The target is a DUF3291 domain-containing protein from Pseudomonadota.

Target sequence: MAILAQFDLVKPKHLKSDPRMDGFYSSTAYVNGLADAHPGFIWREVQDNQQLLDELWGEGYLYTLSLWKSPAALKDFLYKTPHNDFRLRGAEWFLPISKPRVVMWWVDEGHIPTLYEAHQRLQLLWEIGPSREAFDLKSSESAMVLS

Starting nanobody, numbered sequentially along the chain: QVQLVESGGGLVQAGDSLRLSCAASGRTFGIIGDGWFRQALGKEREFVAVITWKSGITYYTDSVKGRFTISRDNAKNTVYLQMNSLKPEDTAVYYCARQTRPARYGGLEPEAFDYWGQGTQVTVSS

Structure prediction before any mutation:
């Protein structure tokens, strides 16, 4: 049974100690709790992998890596829960990134994705464009239907 | 224009190895990636492997992961497919292909590739 993996890369505007980031960092536990309680949620990365993240994308990034039952479940979490209020505030905290920063792919039940895997999938999306093997929310319906 | 010419196909036994080559001639601008597809008798052409031009990222269809390796020699303008532990199910005509524009969707589908070789037959007997 296929499960949706999702990787999201962001670049904070300011240091963690800067009060302008307080809205983001003070909300992390609440937002993670919304995800954890969502009926479509399976798993998220909680381990600190900052050294590897820096090696793969350079310094100054943060990420999320998570598993969801379906693209519909992820869309529901992102847009139809209180997470949406925090998503809409993203410009207060994060620099814009000119390349795609969100990638999704399918994994087998029981598979736990890694940062190396996410890096491969994001690079595939950047260079080849959307495919069944690496897609974004806009193309997620096309990736399911194309066959 | 560019021409892609495959070589290295043939008849082998199950468990054998075989190396396919795809020599590119002519000039191609804006290379995104090179790949291998295959078509078994009575089936549609299917994706096997791709190597991206810029970063050298490789990706494989599930049935060949761990057995096949795609690589590129830019000096020779040649892409290779090393096929190990061959199975009768790998029997097909193998095509190399080149993508010159990023896809809007279906980036690993045949329609995303602009240039194609003539194909080389690989037959794996048990």
């Amino acid at each position: 049974m296929a499960i949706l993996a999702q990787f999201d890369l962001v670049k904070p505007k300011h240091l963690k100690s800067d009060p302008r980031m307080d809205g983001f960092y003070s909300s992390t536990a609440y937002v993670n709790g919304l995800a954890d309680a969502h009926p479509g949620f399976i798993w998220r990365e909680v381990q600190d992998n900052q050294q590897l993240l820096d090696e793969l994308w350079g310094e100054g990034y943060l990420y999320t890596l998570s598993l969801w039952k379906s693209p519909a479940a992820l869309k529901d979490f992102l847009y139809k829960t209180p997470h949406n209020d925090f998503r809409l505030r993203g410009a207060e905290w994060f620099l814009p990134i000119s390349k795609p920063r969100v990638v999704m792919w399918w994994v087998d039940e029981g598979h736990i994705p890694t940062l190396y895997e996410a890096h491969q999938r994001l690079q595939l999306l950047w260079e080849i464009g959307p495919s069944r093997e690496a897609f974004d929310l806009k193309s997620s319906e096309s990736a399911m239907v194309l066959s | 224009q560019v021409q892609l010419v495959e070589s290295g196909g043939g008849l082998v036994q199950a468990g054998d190895s075989l190396r396919l080559s795809c020599a590119a001639s002519g000039r191609t601008f804006g290379i995104i990636g090179d790949g291998w597809f295959r078509q078994a008798l009575g089936k549609e052409r299917e994706f096997v492997a791709v190597i991206t031009w810029k970063s050298g990222i490789t990706y494989y269809t599930d049935s060949v992961k761990g057995r096949f390796t795609i690589s590129r020699d830019n000096a020779k303008n040649t892409v290779y497919l090393q096929m190990n532990s061959l199975k009768p199910e790998d029997t097909a005509v193998y095509y190399c292909a080149r993508q010159t524009r990023p896809a809007r969707y279906g980036g690993l589908e045949p329609e995303a590739f602009d240039y194609w070789g003539q194909g080389t037959q690989v037959t794996v007997s048990s």

Every structure and binding outcome here is a computed prediction, and nothing has been measured.

The first trial makes Thr52Asn + Pro102Val in the binder. Thr52, in CDR2, hydrogen-bonds to target Glu127 and lies against it and Ile128, while Pro102, in CDR3, only grazes Ile128. From the prediction, the variant seems to bind far less strongly than the running best, here the starting design. It has no reliable pose. Losing either threonine's snug fit or proline's hold on the loop could be responsible.

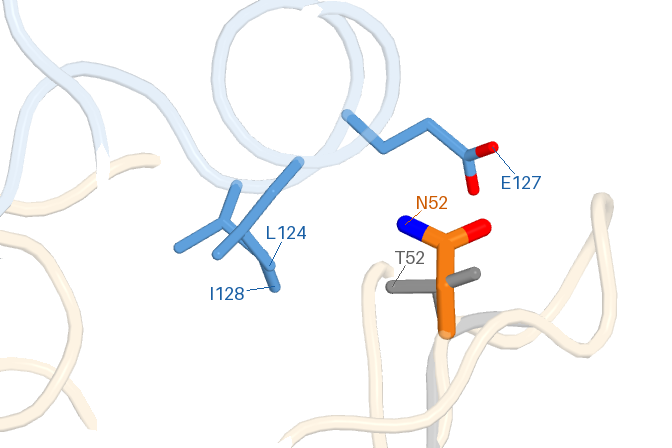
Thr52Asn, overlaid on the earlier pose near target Leu124, Glu127 and Ile128, with the old side chain gray, the new one orange and the target's residues blue. Dashes in these pictures mark polar contacts in a single prediction; the text counts only contacts that most of the models share.

Next comes Leu108Asn, in CDR3, where the leucine rests against target Glu133. Benchmarked against the running best, this variant ranks far lower for predicted binding. The model cannot place it with confidence. Asparagine is similar in size but polar, so the site probably needs a greasy side chain.

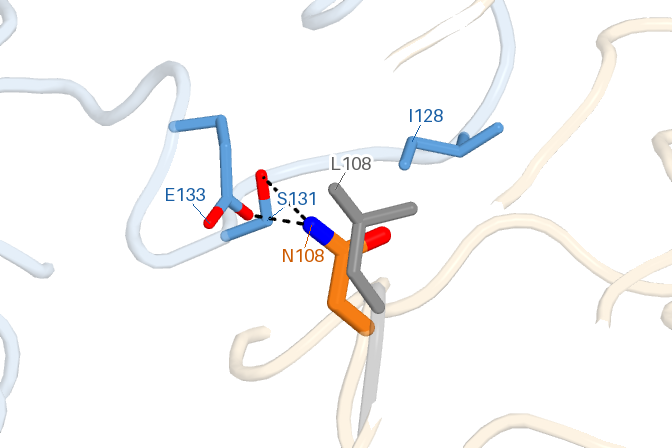
Leu108Asn, with target Ile128, Ser131 and Glu133.

In Tyr59Gly + Ala103Val, the CDR2 tyrosine lies across target Arg121, Leu124 and Glu133, and the CDR3 alanine shares a main-chain hydrogen bond with target Ile128. Under this pair, predicted affinity goes up, and the variant becomes the running best. Gly59 makes no lasting contact, and Val103 only brushes Ile128. Binder Ile57 now reaches target Leu124 and binder Leu108 reaches target Ser131, but binder Thr58 loses its backbone hydrogen bond to target Gln120, and binder Asp62 nears the like-charged target Asp108. These contacts do not readily explain the gain.

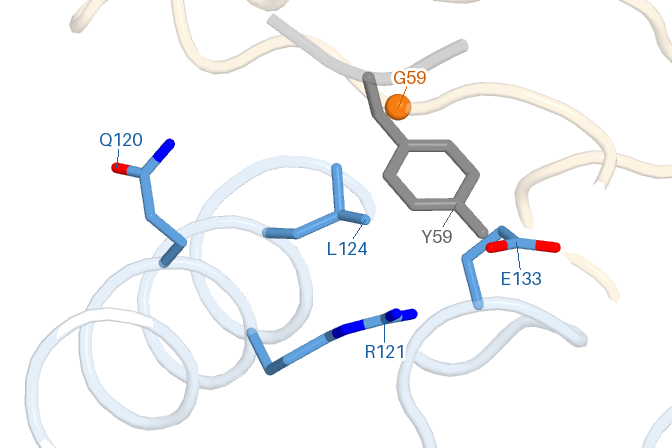
Tyr59Gly, with target Gln120, Arg121, Leu124 and Glu133.

Gly106Leu alters a CDR3 residue whose backbone hydrogen-bonds to that of target Pro130. Were the binder to take it on, the expected result would be a large loss of binding. No dependable pose emerges. I suspect that this close approach needs glycine's small size or its freedom of backbone angles.

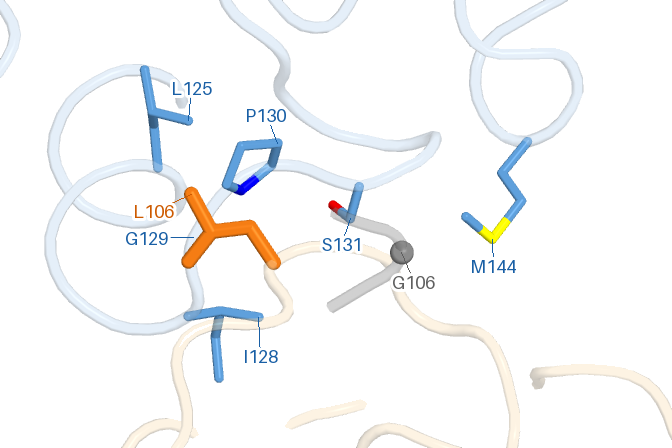
Gly106Leu, overlaid on the earlier pose near target Ile128, Gly129, Pro130 and Ser131.

Ser55Ile + Leu108Ile involves both loops. Ser55, in CDR2, hydrogen-bonds to target Glu127 through side chain and backbone, and Leu108 now touches target Ile128, Ser131 and Glu133. The modelled variant appears to bind far less strongly than the running best. Its placement is uncertain. Isoleucine lacks serine's hydroxyl and branches closer to the backbone than leucine, and either difference might matter.

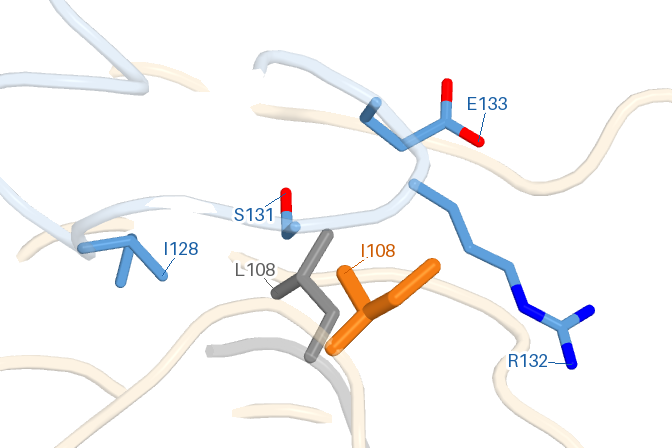
Leu108Ile, overlaid on the earlier pose near target Ile128, Ser131 and Glu133.

Arg104Ile replaces a CDR3 arginine that just skims target Pro130. Set against the running best, it ranks far lower for computed binding. There is no trustworthy pose, and so slight a contact does not explain why. Perhaps a branched hydrophobic residue here disturbs the loop's shape.

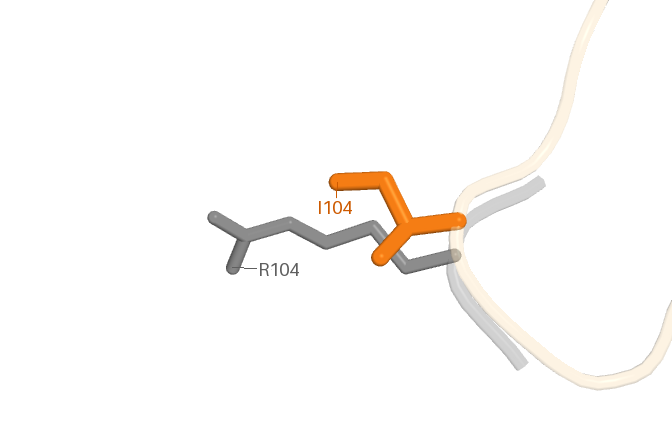
Arg104Ile, with no target residue near enough to be drawn.

Ser55Gly, made alone, removes the hydroxyl that bonds to target Glu127. With this replacement, predicted affinity falls steeply. The complex has no well-defined pose. Glycine cannot be too bulky, so the likely cause is the missing hydrogen bond, a floppier CDR2 turn, or both.

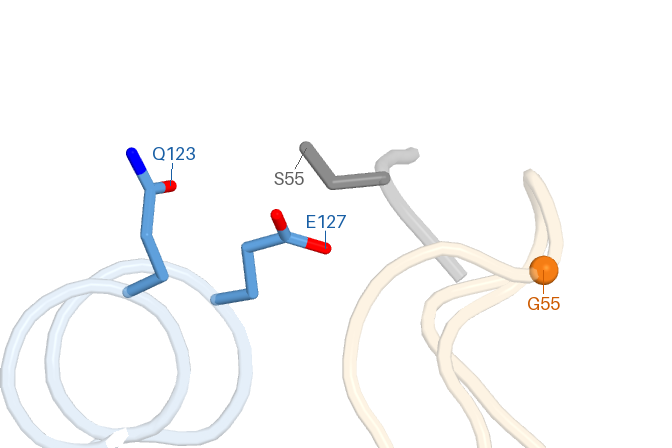
Ser55Gly, overlaid on the earlier pose near target Gln123 and Glu127.

Ser55Gln + Val103Pro changes the same Glu127-bonding serine, along with the valine at the edge of target Ile128. If the binder adopted both, the predicted result would be much weaker binding. Gln55 keeps the backbone bond to Glu127 and lies against it, but its side chain bonds to target Gln123 instead. Pro103 rests on Ile128, while binder Thr52 loses touch with that residue and binder Lys54 leaves the like-charged target Lys99. Glutamine may be too long to stand in for serine, though the proline could share the blame.

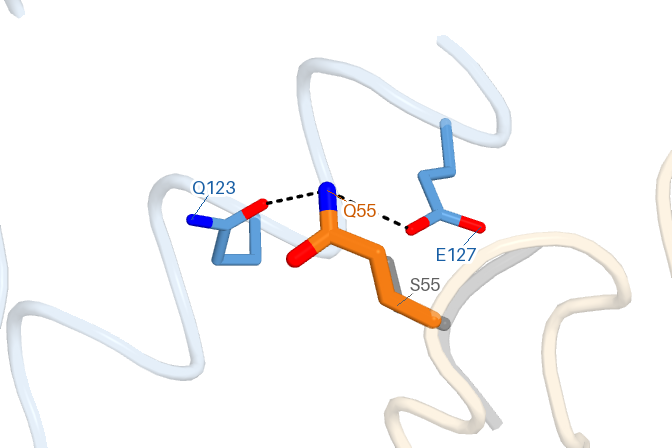
Ser55Gln, with target Gln123 and Glu127.

Ser55Val + Gly107Tyr pairs the serine on target Glu127 with a CDR3 glycine that bonds, backbone to backbone, with target Pro130. It seems from the model that this variant binds far more weakly than the running best. No convincing pose is found. Valine cannot supply the hydroxyl, and a tyrosine ring may crowd the target loop.

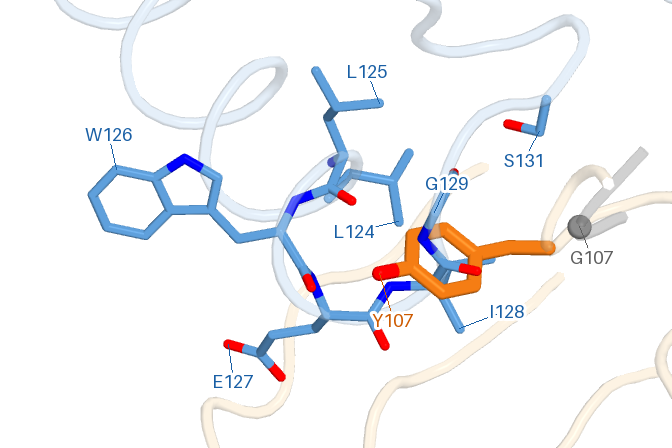
Gly107Tyr, overlaid on the earlier pose near target Leu124, Ile128, Gly129 and Ser131.

Leu108Met revisits the leucine lying against target Ile128, Ser131 and Glu133. Compared with the running best, it ranks far lower for predicted binding. It too lacks a reliable pose. Methionine is hydrophobic, so greasiness alone looks insufficient, and leucine's particular shape probably counts.

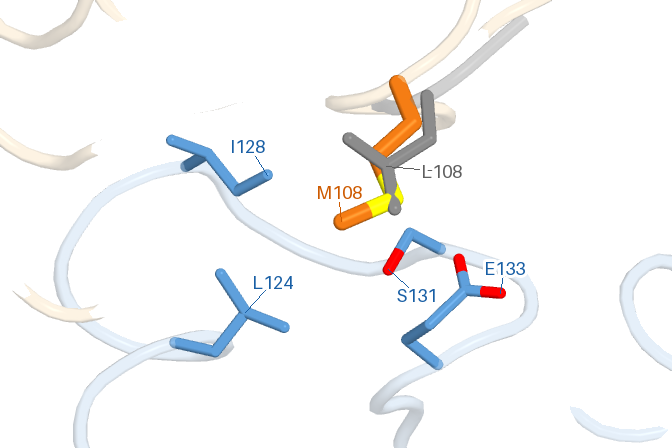
Leu108Met, with target Leu124, Ile128, Ser131 and Glu133.

The next trial is Ile32Ala + Gly59Tyr + Gly107Ala. Ile32, in CDR1, touches target Ile128, Gly59 has no steady partner, and Gly107 makes its backbone bond to target Pro130. Under these replacements, computed affinity rises, giving a new running best. Ala32 still meets Ile128. The restored Tyr59 covers target Gln120, Arg121, Leu124 and Glu133 and hydrogen-bonds to Glu133. Ala107 keeps the Pro130 bond and also nestles against target Ile128 and Gly129.

Elsewhere, binder Lys54, Ser55 and Ile57 gain contacts with target Glu127, Gln123 and Gln120, respectively. Binder Thr52 and Tyr105 lose touch with target Ile128 and Ser139, and the Asp62 pairing with target Asp108 disappears. Fuller packing plausibly helps, but no single replacement can be credited.

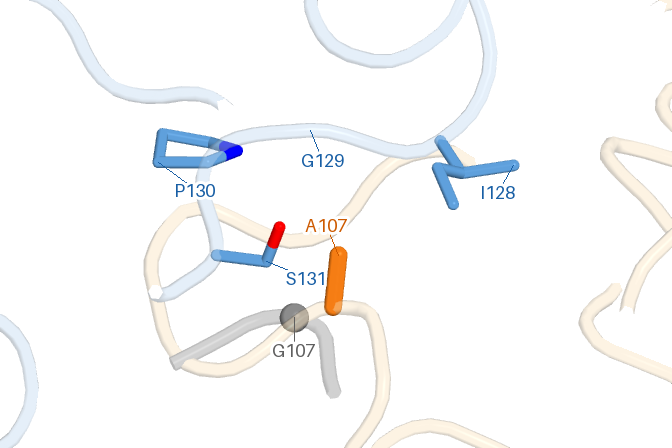
Gly107Ala, with target Ile128, Gly129, Pro130 and Ser131.

In Ile57Val + Tyr105Pro, the CDR2 isoleucine sits on target Gln120, Gln123 and Leu124, and the CDR3 tyrosine leans on and hydrogen-bonds to target Ser142. Were the binder to carry this pair, a loss of binding would be expected. Val57 keeps the same partners, but Pro105 only grazes target Pro130 and Ser142. The recently gained contacts of binder Lys54 and Ser55 also go. Thinner packing at either replaced position may be the cost.

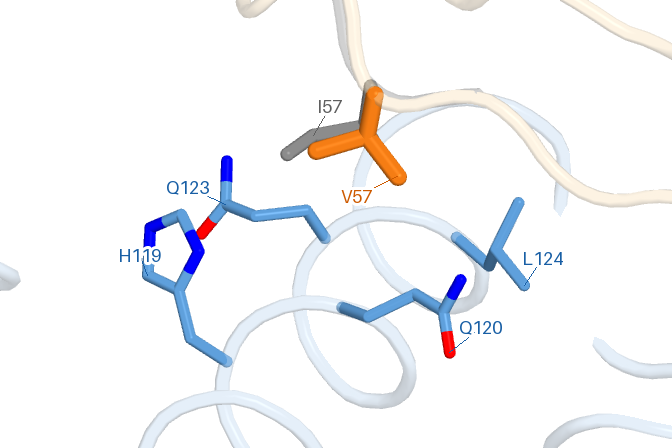
Ile57Val, with target Gln120, Gln123 and Leu124.

Tyr105Leu changes only that tyrosine on target Ser142. The variant appears, by prediction, to bind more strongly than the running best, and takes its place. Leu105 stays against Ser142 without the hydrogen bond, which is evidently dispensable. Binder Arg104 nears the like-charged target Lys138, while binder Tyr59 loses its bond to target Glu133, and binder Lys54 and Leu108 lose packing on target Glu127 and Ser131. Leucine may simply fit better, since the contacts offer no clear reason.

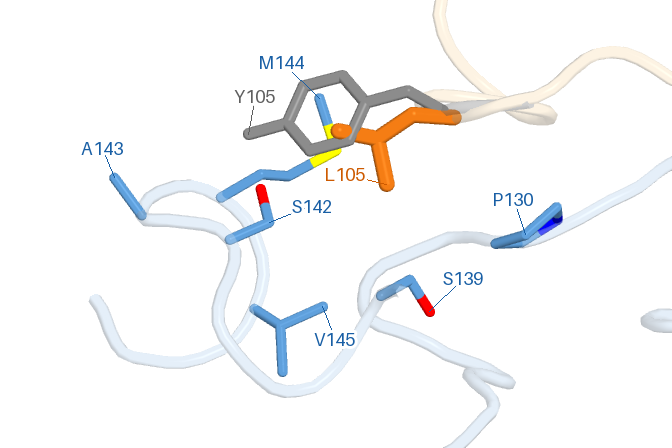
Tyr105Leu, with target Pro130, Ser139, Ser142 and Met144.

Gly33Asp alters a CDR1 glycine in faint contact with target Ile128. Benchmarked against the running best, it ranks far lower for modelled binding. The pose is unreliable. A carboxylate would probably be unwelcome beside hydrophobic Ile128 and acidic Glu127 on the target.

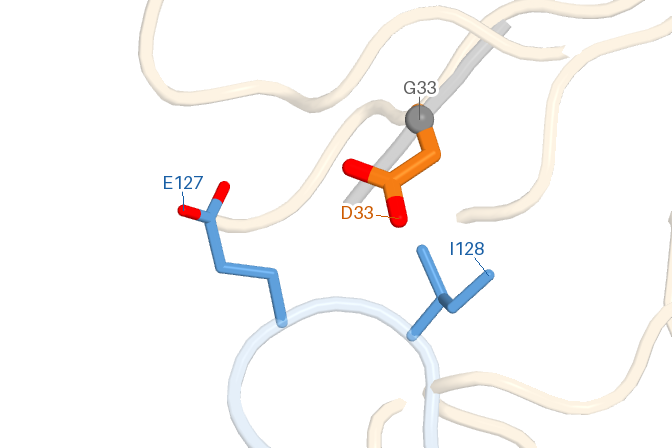
Gly33Asp, overlaid on the earlier pose near target Glu127 and Ile128.

In Ser55Lys + Leu105Met + Leu108Tyr, the serine bonds to target Glu127, Leu105 touches target Ser142, and Leu108 touches target Ile128 and Glu133. Under these replacements, predicted affinity drops sharply. No pose can be trusted. Positions 55 and 108 have each proved sensitive alone, so this says little about Met105.

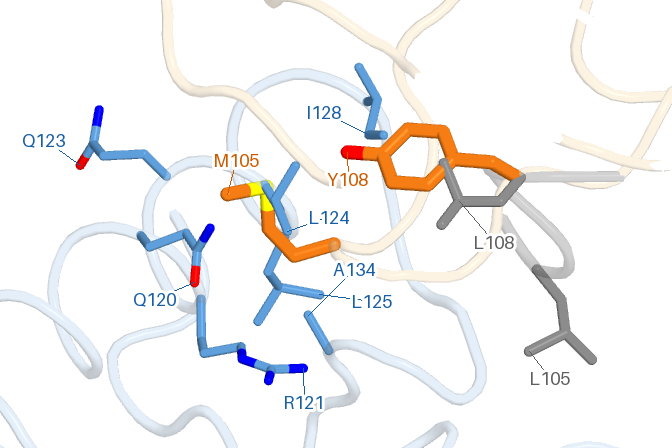
Leu105Met + Leu108Tyr, overlaid on the earlier pose near target Arg121, Leu124 and Ile128.

The best design overall carries Ile32Ala + Ala103Val + Tyr105Leu + Gly107Ala, with Tyr59 back in place. It is predicted to bind far better than the starting design, with a confidently modelled interface.

Final sequence: QVQLVESGGGLVQAGDSLRLSCAASGRTFGIAGDGWFRQALGKEREFVAVITWKSGITYYTDSVKGRFTISRDNAKNTVYLQMNSLKPEDTAVYYCARQTRPVRLGALEPEAFDYWGQGTQVTVSS

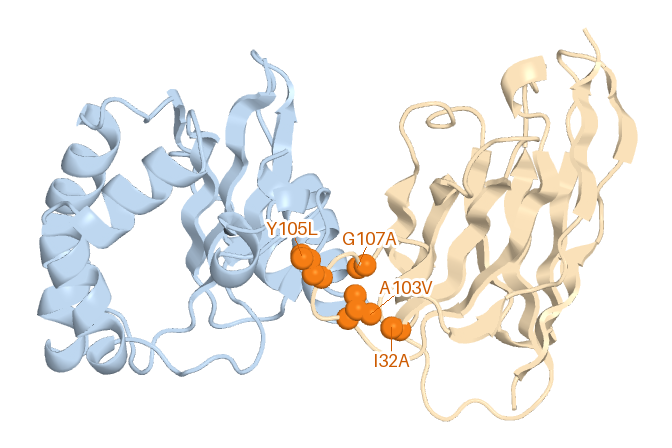
The whole final complex, with the target pale blue, the binder pale orange and side chains that differ from the start as orange spheres.

The predictions favor a binder that grips the target's helix end at Glu127 and Ile128 and follows the adjoining loop past Pro130. In CDR2, they favor the short hydroxyl side chains of Thr52 and especially Ser55 for Glu127, with Ile57 and Tyr59 covering the helix around Leu124, although the tyrosine is not indispensable. Binder Ala32, Gln99, Pro102 and Val103 gather around target Ile128. Gly106 and a small residue at 107 let the CDR3 backbone bond to target Pro130. Leucine is preferred to tyrosine at 105, and to everything tried at 108.

The predictions argue against bulk at binder position 106 and probably 107, an acid at 33, and isoleucine in place of Arg104. Even modest changes to Ser55 or Leu108 are best avoided.